# Reading an antibody interface on a Sphingomonas DUF3168 protein, one substitution at a time

The target is a DUF3168 domain-containing protein from Sphingomonas, and the binder is an antibody Fv. Every structure and every outcome below came from a prediction model's view of the interface; nothing was measured at the bench.

Target sequence: MIDQLLNARLKTCIPNVYPSVAPTAYALPCAVYQLLETQVTTDLDGSVGDEGFVTFQISISSESYGQAKILARAIRNSLIIWRENGVETVEWLDEHMMADTTTQATLHRALLFFKFYTTV

Starting binder, heavy then light: VH: EVQLVQSGAEVKKPGASVKVSCKASGYTFTNDLMYWVRQAPGQGLEWIGEILVIYGATNFNEKFKSRATLTVDTSTSTAYLELSSLRSEDTAVYYCARGDFMDYWGQGTLVTVSS VL: DIQMTQSPSSLSASVGDRVTITCKASQNVQKWLAWFQQKPGKAPKGLIYSASKLQSGVPSRFSGSGSGTDFTLTISSLQPEDFATYYCQQDDKYPLTFGQGTKVEIK

In silico complex, binder last:
Amino acid sequence: MIDQLLNARLKTCIPNVYPSVAPTAYALPCAVYQLLETQVTTDLDGSVGDEGFVTFQISISSESYGQAKILARAIRNSLIIWRENGVETVEWLDEHMMADTTTQATLHRALLFFKFYTTV
Amino acid sequence: EVQLVQSGAEVKKPGASVKVSCKASGYTFTNDLMYWVRQAPGQGLEWIGEILVIYGATNFNEKFKSRATLTVDTSTSTAYLELSSLRSEDTAVYYCARGDFMDYWGQGTLVTVSS
Amino acid sequence: DIQMTQSPSSLSASVGDRVTITCKASQNVQKWLAWFQQKPGKAPKGLIYSASKLQSGVPSRFSGSGSGTDFTLTISSLQPEDFATYYCQQDDKYPLTFGQGTKVEIK
Repeated sequence: MIDQLLNARLKTCIPNVYPSVAPTAYALPCAVYQLLETQVTTDLDGSVGDEGFVTFQISISSESYGQAKILARAIRNSLIIWRENGVETVEWLDEHMMADTTTQATLHRALLFFKFYTTV
Repeated sequence: EVQLVQSGAEVKKPGASVKVSCKASGYTFTNDLMYWVRQAPGQGLEWIGEILVIYGATNFNEKFKSRATLTVDTSTSTAYLELSSLRSEDTAVYYCARGDFMDYWGQGTLVTVSS
Repeated sequence: DIQMTQSPSSLSASVGDRVTITCKASQNVQKWLAWFQQKPGKAPKGLIYSASKLQSGVPSRFSGSGSGTDFTLTISSLQPEDFATYYCQQDDKYPLTFGQGTKVEIK
């Protein structure tokens, strides 16, 4: 499935990758990917197609602002060229930086949003 | 004490390449970013690119992407900028800077490109 | 690319004056704005990061404010060592971009 493939691909860019939420004992720097939406397609005969649009949020976190930014760019560059294993296209939708000051040390996060046209 | 010591001034002809070094001390080189910024004579500052040392991840200003290479040698704590296909408009002082928000800068390296 | 526009491009001031320099971003950069000081023949030196936070060792007469698109550097009482060129720089989006600089000169 696209989520397992995404996990594997993210690990080529950043050492720690977690689905959905980071565990309580997470390591930094890390990426967390979260499925936001799946839109199935309808084929010309009215049946549900084998492919659809899947939207993910990917959050890259680090104690370093600059590290979060450059790792986010590396991940973006890796994903936008991805054309394997049922992945047809990857569209970069958005990117923001934010800071989480509720933790012991400030965590800097890059939030990325991607839309995949892929086997569902 | 954090220090960034850059290589000496260079004079090059158009079409040549230059490799500027930046030796770091007084911090953990591998865990940090190195930025490269240049300043043409009498001009402002222009970001060239950056490298995350531990992973070798790079990002470039598109203006330089086809001609610039950023590398590191962790055994000597040294970062390198190589700029190829030099033109007269590449005449500038080249700076390395480290850390979030470029908190520490090297002394600069003047590169002069003339025929 | 995000354009950073500083005002004024130059100013003349006396020791003890309050100096204000503005920086406008062409797009929202949140608080990810830094200020640098550069003296002739020397590397830039960081003053302010994240719009308002002083770098280590920077005198308290320097302060920064603003968010979004409009930012201000203030020197509350200008000293002889403060005559320099000042640059703002956004670090929100690639490419990282600097303002054109503001030269502060002796009146």

Residues are numbered sequentially along each chain, not by an antibody scheme.

The modelled site centres on a target helix running from about Tyr65 to Ala74. It offers a mixed surface: Ile70 and Leu71 are greasy, Gln67 is polar, and Lys69 and Arg73 are positively charged. Around it lie Ser64, a loop pair of prolines (Pro15 and Pro29), and strand residues Met97, Ala99 and His108. In the starting model the heavy chain covered Ile70, the prolines and the Ser64 to Gly66 stretch, while the light chain sat over Tyr65, Lys69, Arg73 and the strands.

## Step 1: phenylalanine in place of heavy Tyr35

Heavy Tyr35 is in CDR-H1, and in the starting model it only grazed Gly66 of the target. The substitution removes one hydroxyl and keeps the ring.

Scoring of phenylalanine at heavy 35 against the target places it far below the starting design, a large predicted loss, so the start remained the incumbent. The model could not settle on a trustworthy placement for the variant. With so little target contact at stake, the contacts don't explain the size of the drop. My inference is that the polar hydroxyl matters inside the antibody more than at the target.

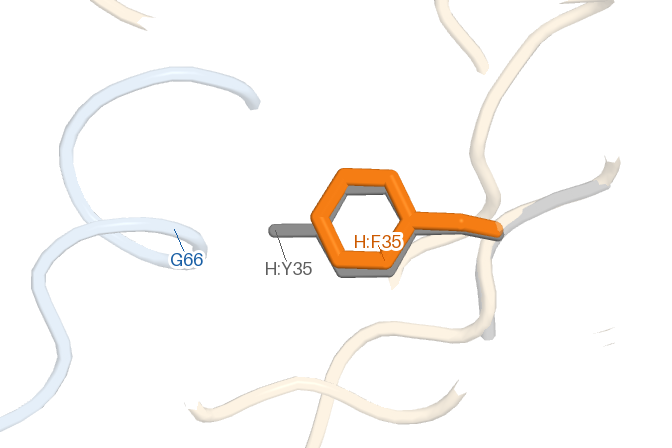
Phenylalanine in place of heavy Tyr35, laid onto the earlier design's pose, near target Gly66; the old side chain is gray, the new one orange and the target blue. Throughout, dashed lines are the polar contacts of just the one model drawn; the text goes by what most predictions agree on, which may be fewer bonds.

## Step 2: glutamate in place of light Leu96

Light Leu96, in CDR-L3, made only marginal contact with the target's Lys69. The substitution trades a greasy side chain for a negatively charged one.

I'd call glutamate here a predicted winner for binding the target, by a plain margin, and it became the incumbent. The new Glu96 formed a salt bridge with Lys69, and the backbone of light Asp91 picked up a hydrogen bond to the same lysine. The likely reason is simple charge pairing: leucine had nothing to offer a lysine's positive charge.

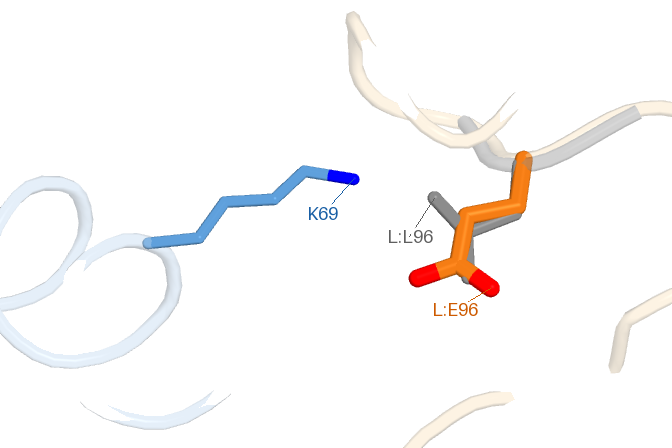
Glutamate in place of light Leu96, with target Lys69.

## Step 3: leucine in place of heavy Ile51

Heavy Ile51 is in CDR-H2 and lightly touched Ile70 of the target. Leucine is the same size and just as greasy, only branched differently.

Swap in leucine and the binder is predicted to end up binding just like the incumbent, which stayed as it was. Leu51 touched Ile70 as lightly as before. A salt bridge between light Asp91 and Lys69 also appeared in the model, without a visible gain. Two similar greasy side chains in a marginal contact would be expected to behave alike.

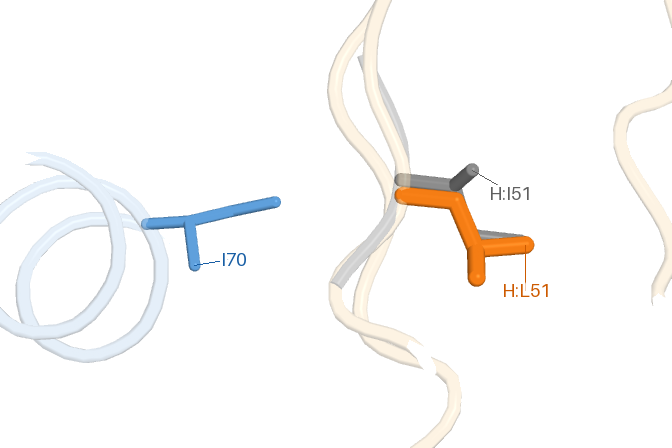
Leucine in place of heavy Ile51, with target Ile70.

## Step 4: tyrosine in place of light Trp32

Light Trp32, in CDR-L1, lay against the target's Tyr65, Met97 and His108. Tyrosine keeps an aromatic ring but is smaller and carries a hydroxyl.

Judged against the incumbent, tyrosine confers no predicted change in binding to the target, and the incumbent was kept. Tyr32 still rested on Tyr65 and Met97 but lost His108. The remaining aromatic surface was probably enough to cover for the lost contact in this background.

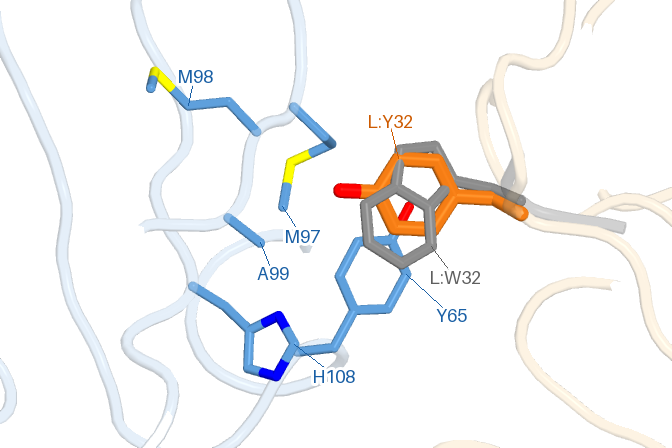
Tyrosine in place of light Trp32, with target Tyr65, Met97, Met98, Ala99 and His108.

## Step 5: arginine in place of heavy Asp100

Heavy Asp100, in CDR-H3, was among the busiest residues in the interface. Its side chain hydrogen-bonded to Ser64 and to the backbone of Tyr65 and Gly66, and it sat snugly against Ser64 and Tyr65. Arginine is much longer and reverses the charge.

The predicted effect of arginine on binding is strongly negative, and the incumbent stood. No reliable pose came back, so there are no new contacts to read. Presumably a long, positive side chain could not replace the compact acid's hydrogen bonds.

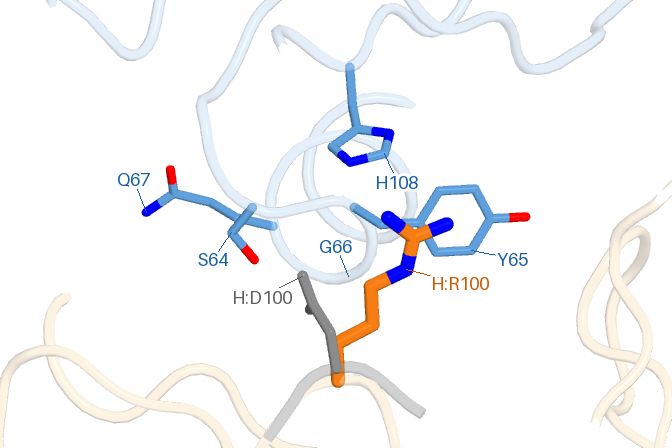
Arginine in place of heavy Asp100, laid onto the earlier design's pose, with target Ser64, Tyr65, Gly66, Gln67 and His108.

## Step 6: threonine in place of heavy Asp100

The same aspartate, with the same hydrogen bonds to Ser64, Tyr65 and Gly66, was exchanged for threonine. This one is small and can still hydrogen-bond, but it has no charge.

Scoring of threonine at heavy 100 against the target places it far below the incumbent, again a large predicted loss, and the incumbent was retained. Once more the model gave no dependable placement. Since a small polar residue did no better than a long charged one, the acid group itself is the likely requirement.

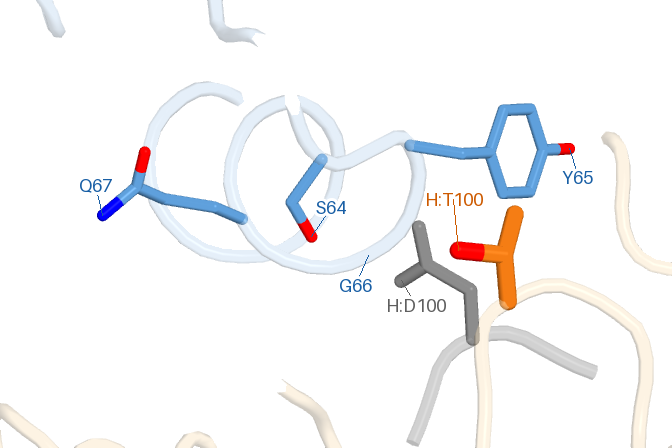
Threonine in place of heavy Asp100, with target Ser64, Tyr65, Gly66 and Gln67.

## Step 7: threonine in place of heavy Leu33

Heavy Leu33, in CDR-H1, nestled against Gly66, Gln67 and Ile70 on the target helix. Threonine is shorter and more polar.

I'd call threonine here a predicted loser for binding the target, by a plain margin, so the incumbent held. Thr33 made only faint contact with Gly66 and Gln67, and the touch on Ile70 was gone. A smaller, more polar side chain probably covers greasy Ile70 poorly.

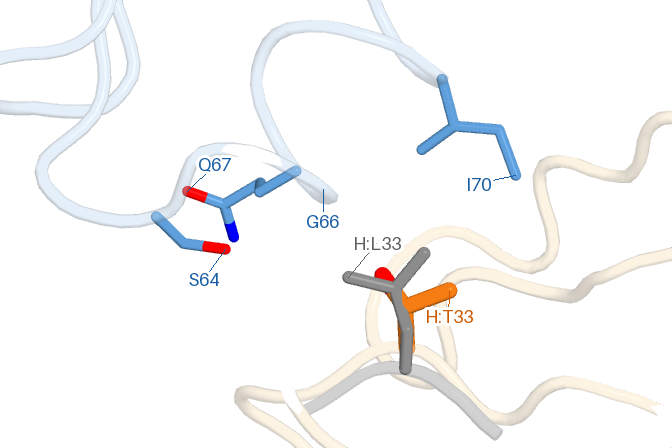
Threonine in place of heavy Leu33, with target Ser64, Gly66, Gln67 and Ile70.

## Step 8: valine in place of heavy Ala57

Heavy Ala57, in CDR-H2, rested its small methyl group on the target's Ile70. Valine adds greasy bulk at the same spot.

Swap in valine and the binder is predicted to end up a stronger binder, by a plain margin. This version became the incumbent, now carrying both Glu96 in the light chain and Val57 in the heavy. Val57 met the same partner, Ile70. The likely gain is more hydrophobic surface against a hydrophobic residue.

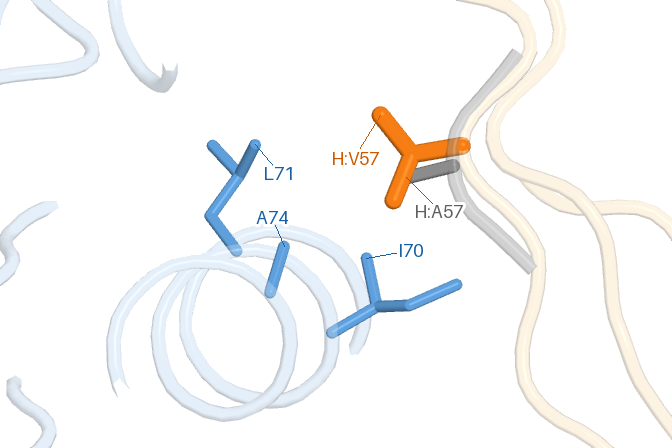
Valine in place of heavy Ala57, with target Ile70, Leu71 and Ala74.

## Step 9: tyrosine in place of light Trp32, with Val57 present

This repeated the substitution of step 4 on the new incumbent, where light Trp32 touched Tyr65, Ala99 and His108 of the target.

Judged against the incumbent, tyrosine confers strongly diminished predicted binding to the target, and the incumbent was unchanged. This time no confident placement emerged. The smaller ring may cover the patch less well, but that doesn't explain why the same substitution was level earlier. The verdict on this position therefore depends on the background.

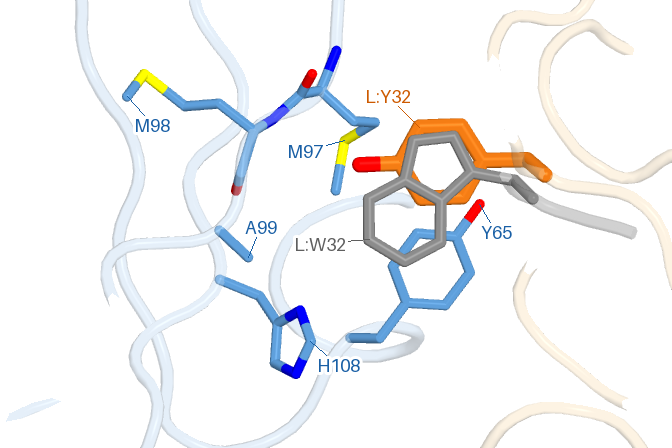
Tyrosine in place of light Trp32 in the newer design, with target Tyr65, Met97, Met98, Ala99 and His108.

## Step 10: leucine in place of heavy Tyr35

Heavy Tyr35 still only brushed Gly66. Leucine removes both the hydroxyl and the ring.

The predicted effect of leucine on binding is strongly negative, and the incumbent stayed. Leu35 had no steady contact with the target, and the whole pose shifted. Heavy Thr30, Asn31 and Asp32 gained hydrogen bonds to Gln67, Glu63 and Ser64, while heavy Val57 and Asn59 came away from Ile70 and Leu33 lost Gln67. As in step 1, losing the hydroxyl is the common factor, and an indirect, supporting role for Tyr35 is the likeliest reading.

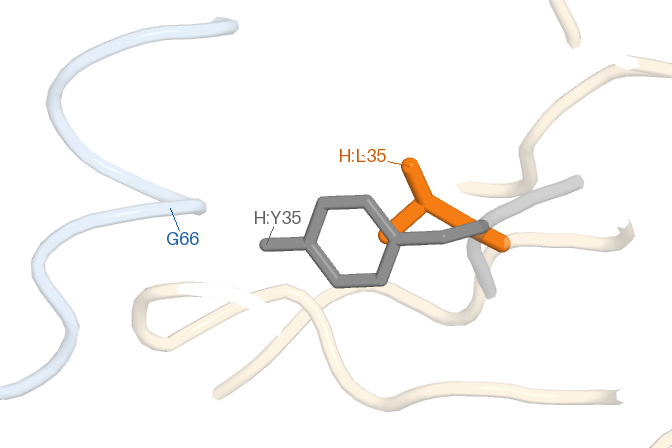
Leucine in place of heavy Tyr35, with target Gly66.

## Step 11: leucine in place of light Tyr94

Light Tyr94, in CDR-L3, lay across the target's Lys69 and Arg73. Leucine is greasy but smaller, and not aromatic.

Scoring of leucine at light 94 against the target places it far below the incumbent, a large predicted loss, and the incumbent remained. Leu94 kept Arg73 but dropped Lys69. The pose moved: light Glu96 gained a salt bridge with Arg73, while heavy Val57 and Asn59 left Ile70 and heavy Asp100 lost its bond to Ser64. Tyrosine's broad ring probably suits these long, positive side chains better than leucine does.

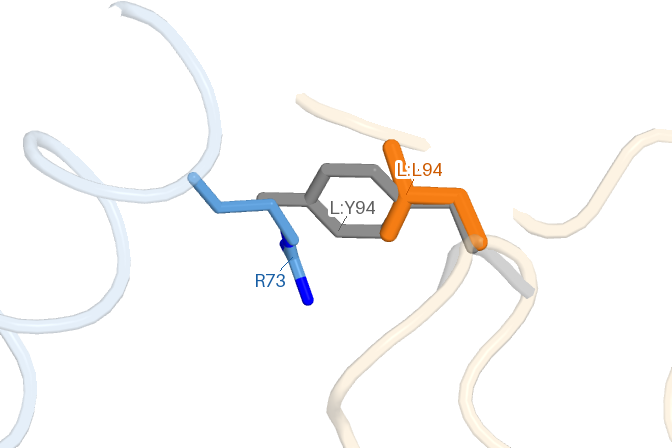
Leucine in place of light Tyr94, with the old binder laid onto the new pose, near target Arg73.

## Step 12: valine in place of heavy Leu33

Heavy Leu33 again sat against Gly66, Gln67 and Ile70. Valine stays greasy but is shorter.

I'd call valine here a heavy predicted loser for binding the target, and the incumbent was kept. Val33 touched the same three residues, so its own contacts don't explain the fall. Elsewhere the pose shifted: Val57 and Asn59 lost Ile70 and Asp100 lost Ser64, despite new hydrogen bonds from heavy Asn31, Asp32 and Gly99. Leucine's extra length may help hold the right placement.

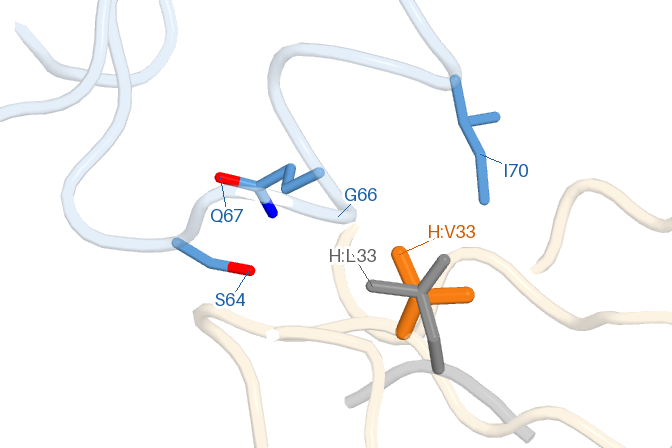
Valine in place of heavy Leu33, with target Ser64, Gly66, Gln67 and Ile70.

## Step 13: leucine in place of heavy Phe101

Heavy Phe101, in CDR-H3, lay against the target's Tyr65. Leucine is greasy too, but lacks the flat ring.

Swap in leucine and the binder is predicted to end up much weaker, leaving the incumbent in place. Leu101 still touched Tyr65, yet the pose shifted, with Val57 and Asn59 losing Ile70 and Asp100 losing its bond to the backbone of Gly66. An aromatic ring is probably the better match for Tyr65.

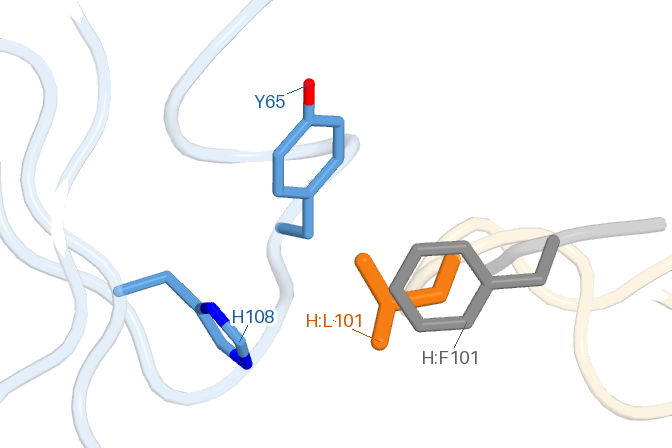
Leucine in place of heavy Phe101, with target Tyr65 and His108.

## Step 14: phenylalanine in place of heavy Tyr55

Heavy Tyr55, in CDR-H2, rested on Pro15 and Pro29 of the target. Phenylalanine drops only the hydroxyl.

Judged against the incumbent, phenylalanine confers no predicted change in binding to the target, so the incumbent carried on. Phe55 kept both prolines and added Leu71. The ring seems to do the work here, with the hydroxyl dispensable.

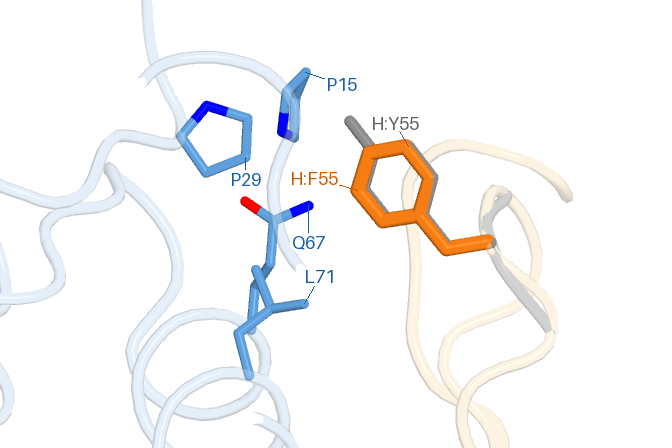
Phenylalanine in place of heavy Tyr55, with target Pro15, Pro29, Gln67 and Leu71.

## Step 15: tryptophan in place of light Asp92

Light Asp92, in CDR-L3, made slight contact with the target's Tyr65 and Lys69. Tryptophan is far bulkier and uncharged.

The predicted effect of tryptophan on binding is strongly negative, and the incumbent was untouched. The model found no reliable pose. Bulk, or the loss of a negative charge near Lys69, could be to blame; this single substitution can't separate them.

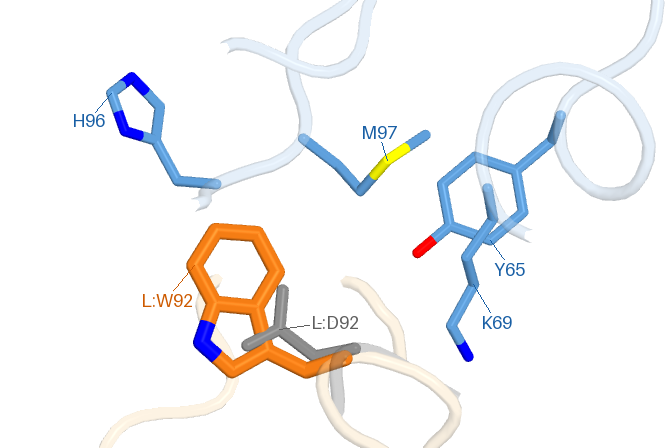
Tryptophan in place of light Asp92, laid onto the earlier design's pose, with target Tyr65, Lys69, His96 and Met97.

## Step 16: tryptophan in place of heavy Tyr55

Heavy Tyr55 was still resting on Pro15 and Pro29. Tryptophan offers a larger aromatic surface.

Scoring of tryptophan at heavy 55 against the target places it level with the incumbent, as a prediction, and the incumbent was not replaced. Trp55 held both prolines and also reached Leu71. The extra contact brought no visible benefit, perhaps because any aromatic ring already covers the prolines well enough.

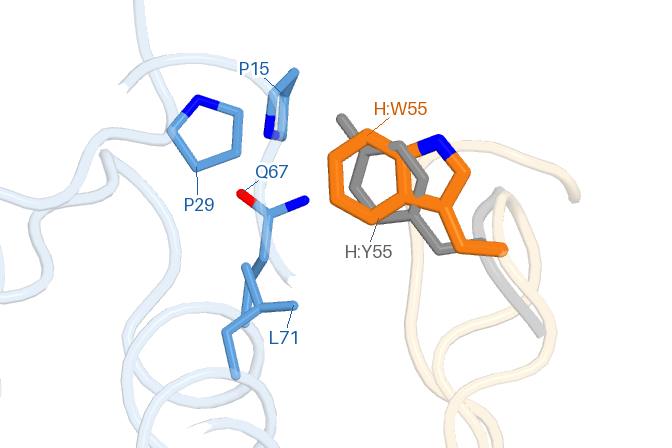
Tryptophan in place of heavy Tyr55, with target Pro15, Pro29, Gln67 and Leu71.

## The best design, and what this target wants

The overall best is the start plus two substitutions, glutamate at light 96 and valine at heavy 57. It is predicted to bind better than the start, with moderate confidence in the modelled interface.

Best design, heavy then light: VH: EVQLVQSGAEVKKPGASVKVSCKASGYTFTNDLMYWVRQAPGQGLEWIGEILVIYGVTNFNEKFKSRATLTVDTSTSTAYLELSSLRSEDTAVYYCARGDFMDYWGQGTLVTVSS VL: DIQMTQSPSSLSASVGDRVTITCKASQNVQKWLAWFQQKPGKAPKGLIYSASKLQSGVPSRFSGSGSGTDFTLTISSLQPEDFATYYCQQDDKYPETFGQGTKVEIK

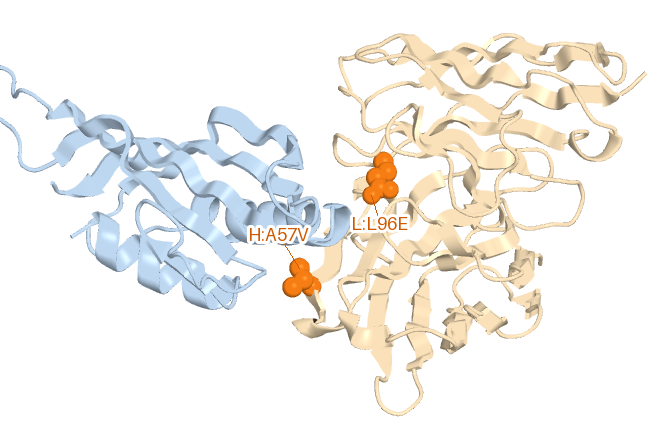
The whole final complex, with the target in pale blue, the binder in pale orange and the side chains that differ from the start as orange spheres.

The predictions favor matching each part of the helix with its own chemistry. Over Ile70, they favor greasy side chains of the right size: leucine at heavy 33, where both shorter residues lost, and valine rather than alanine at heavy 57. Beside Lys69, they favor a negative charge at light 96, with tyrosine at light 94 spanning Lys69 and Arg73.

At the Ser64 to Gly66 end, they favor keeping aspartate at heavy 100, since neither arginine nor threonine could stand in for it, and phenylalanine at heavy 101 against Tyr65. Over the prolines, heavy 55 appears to need an aromatic ring, though only aromatics were tried, and tyrosine, phenylalanine and tryptophan came out equal.

They also advise against disturbing heavy Tyr35, despite its scant target contact, or putting tryptophan at light 92. Light Trp32 is best kept, with some doubt: tyrosine was level in one background and much worse in the next.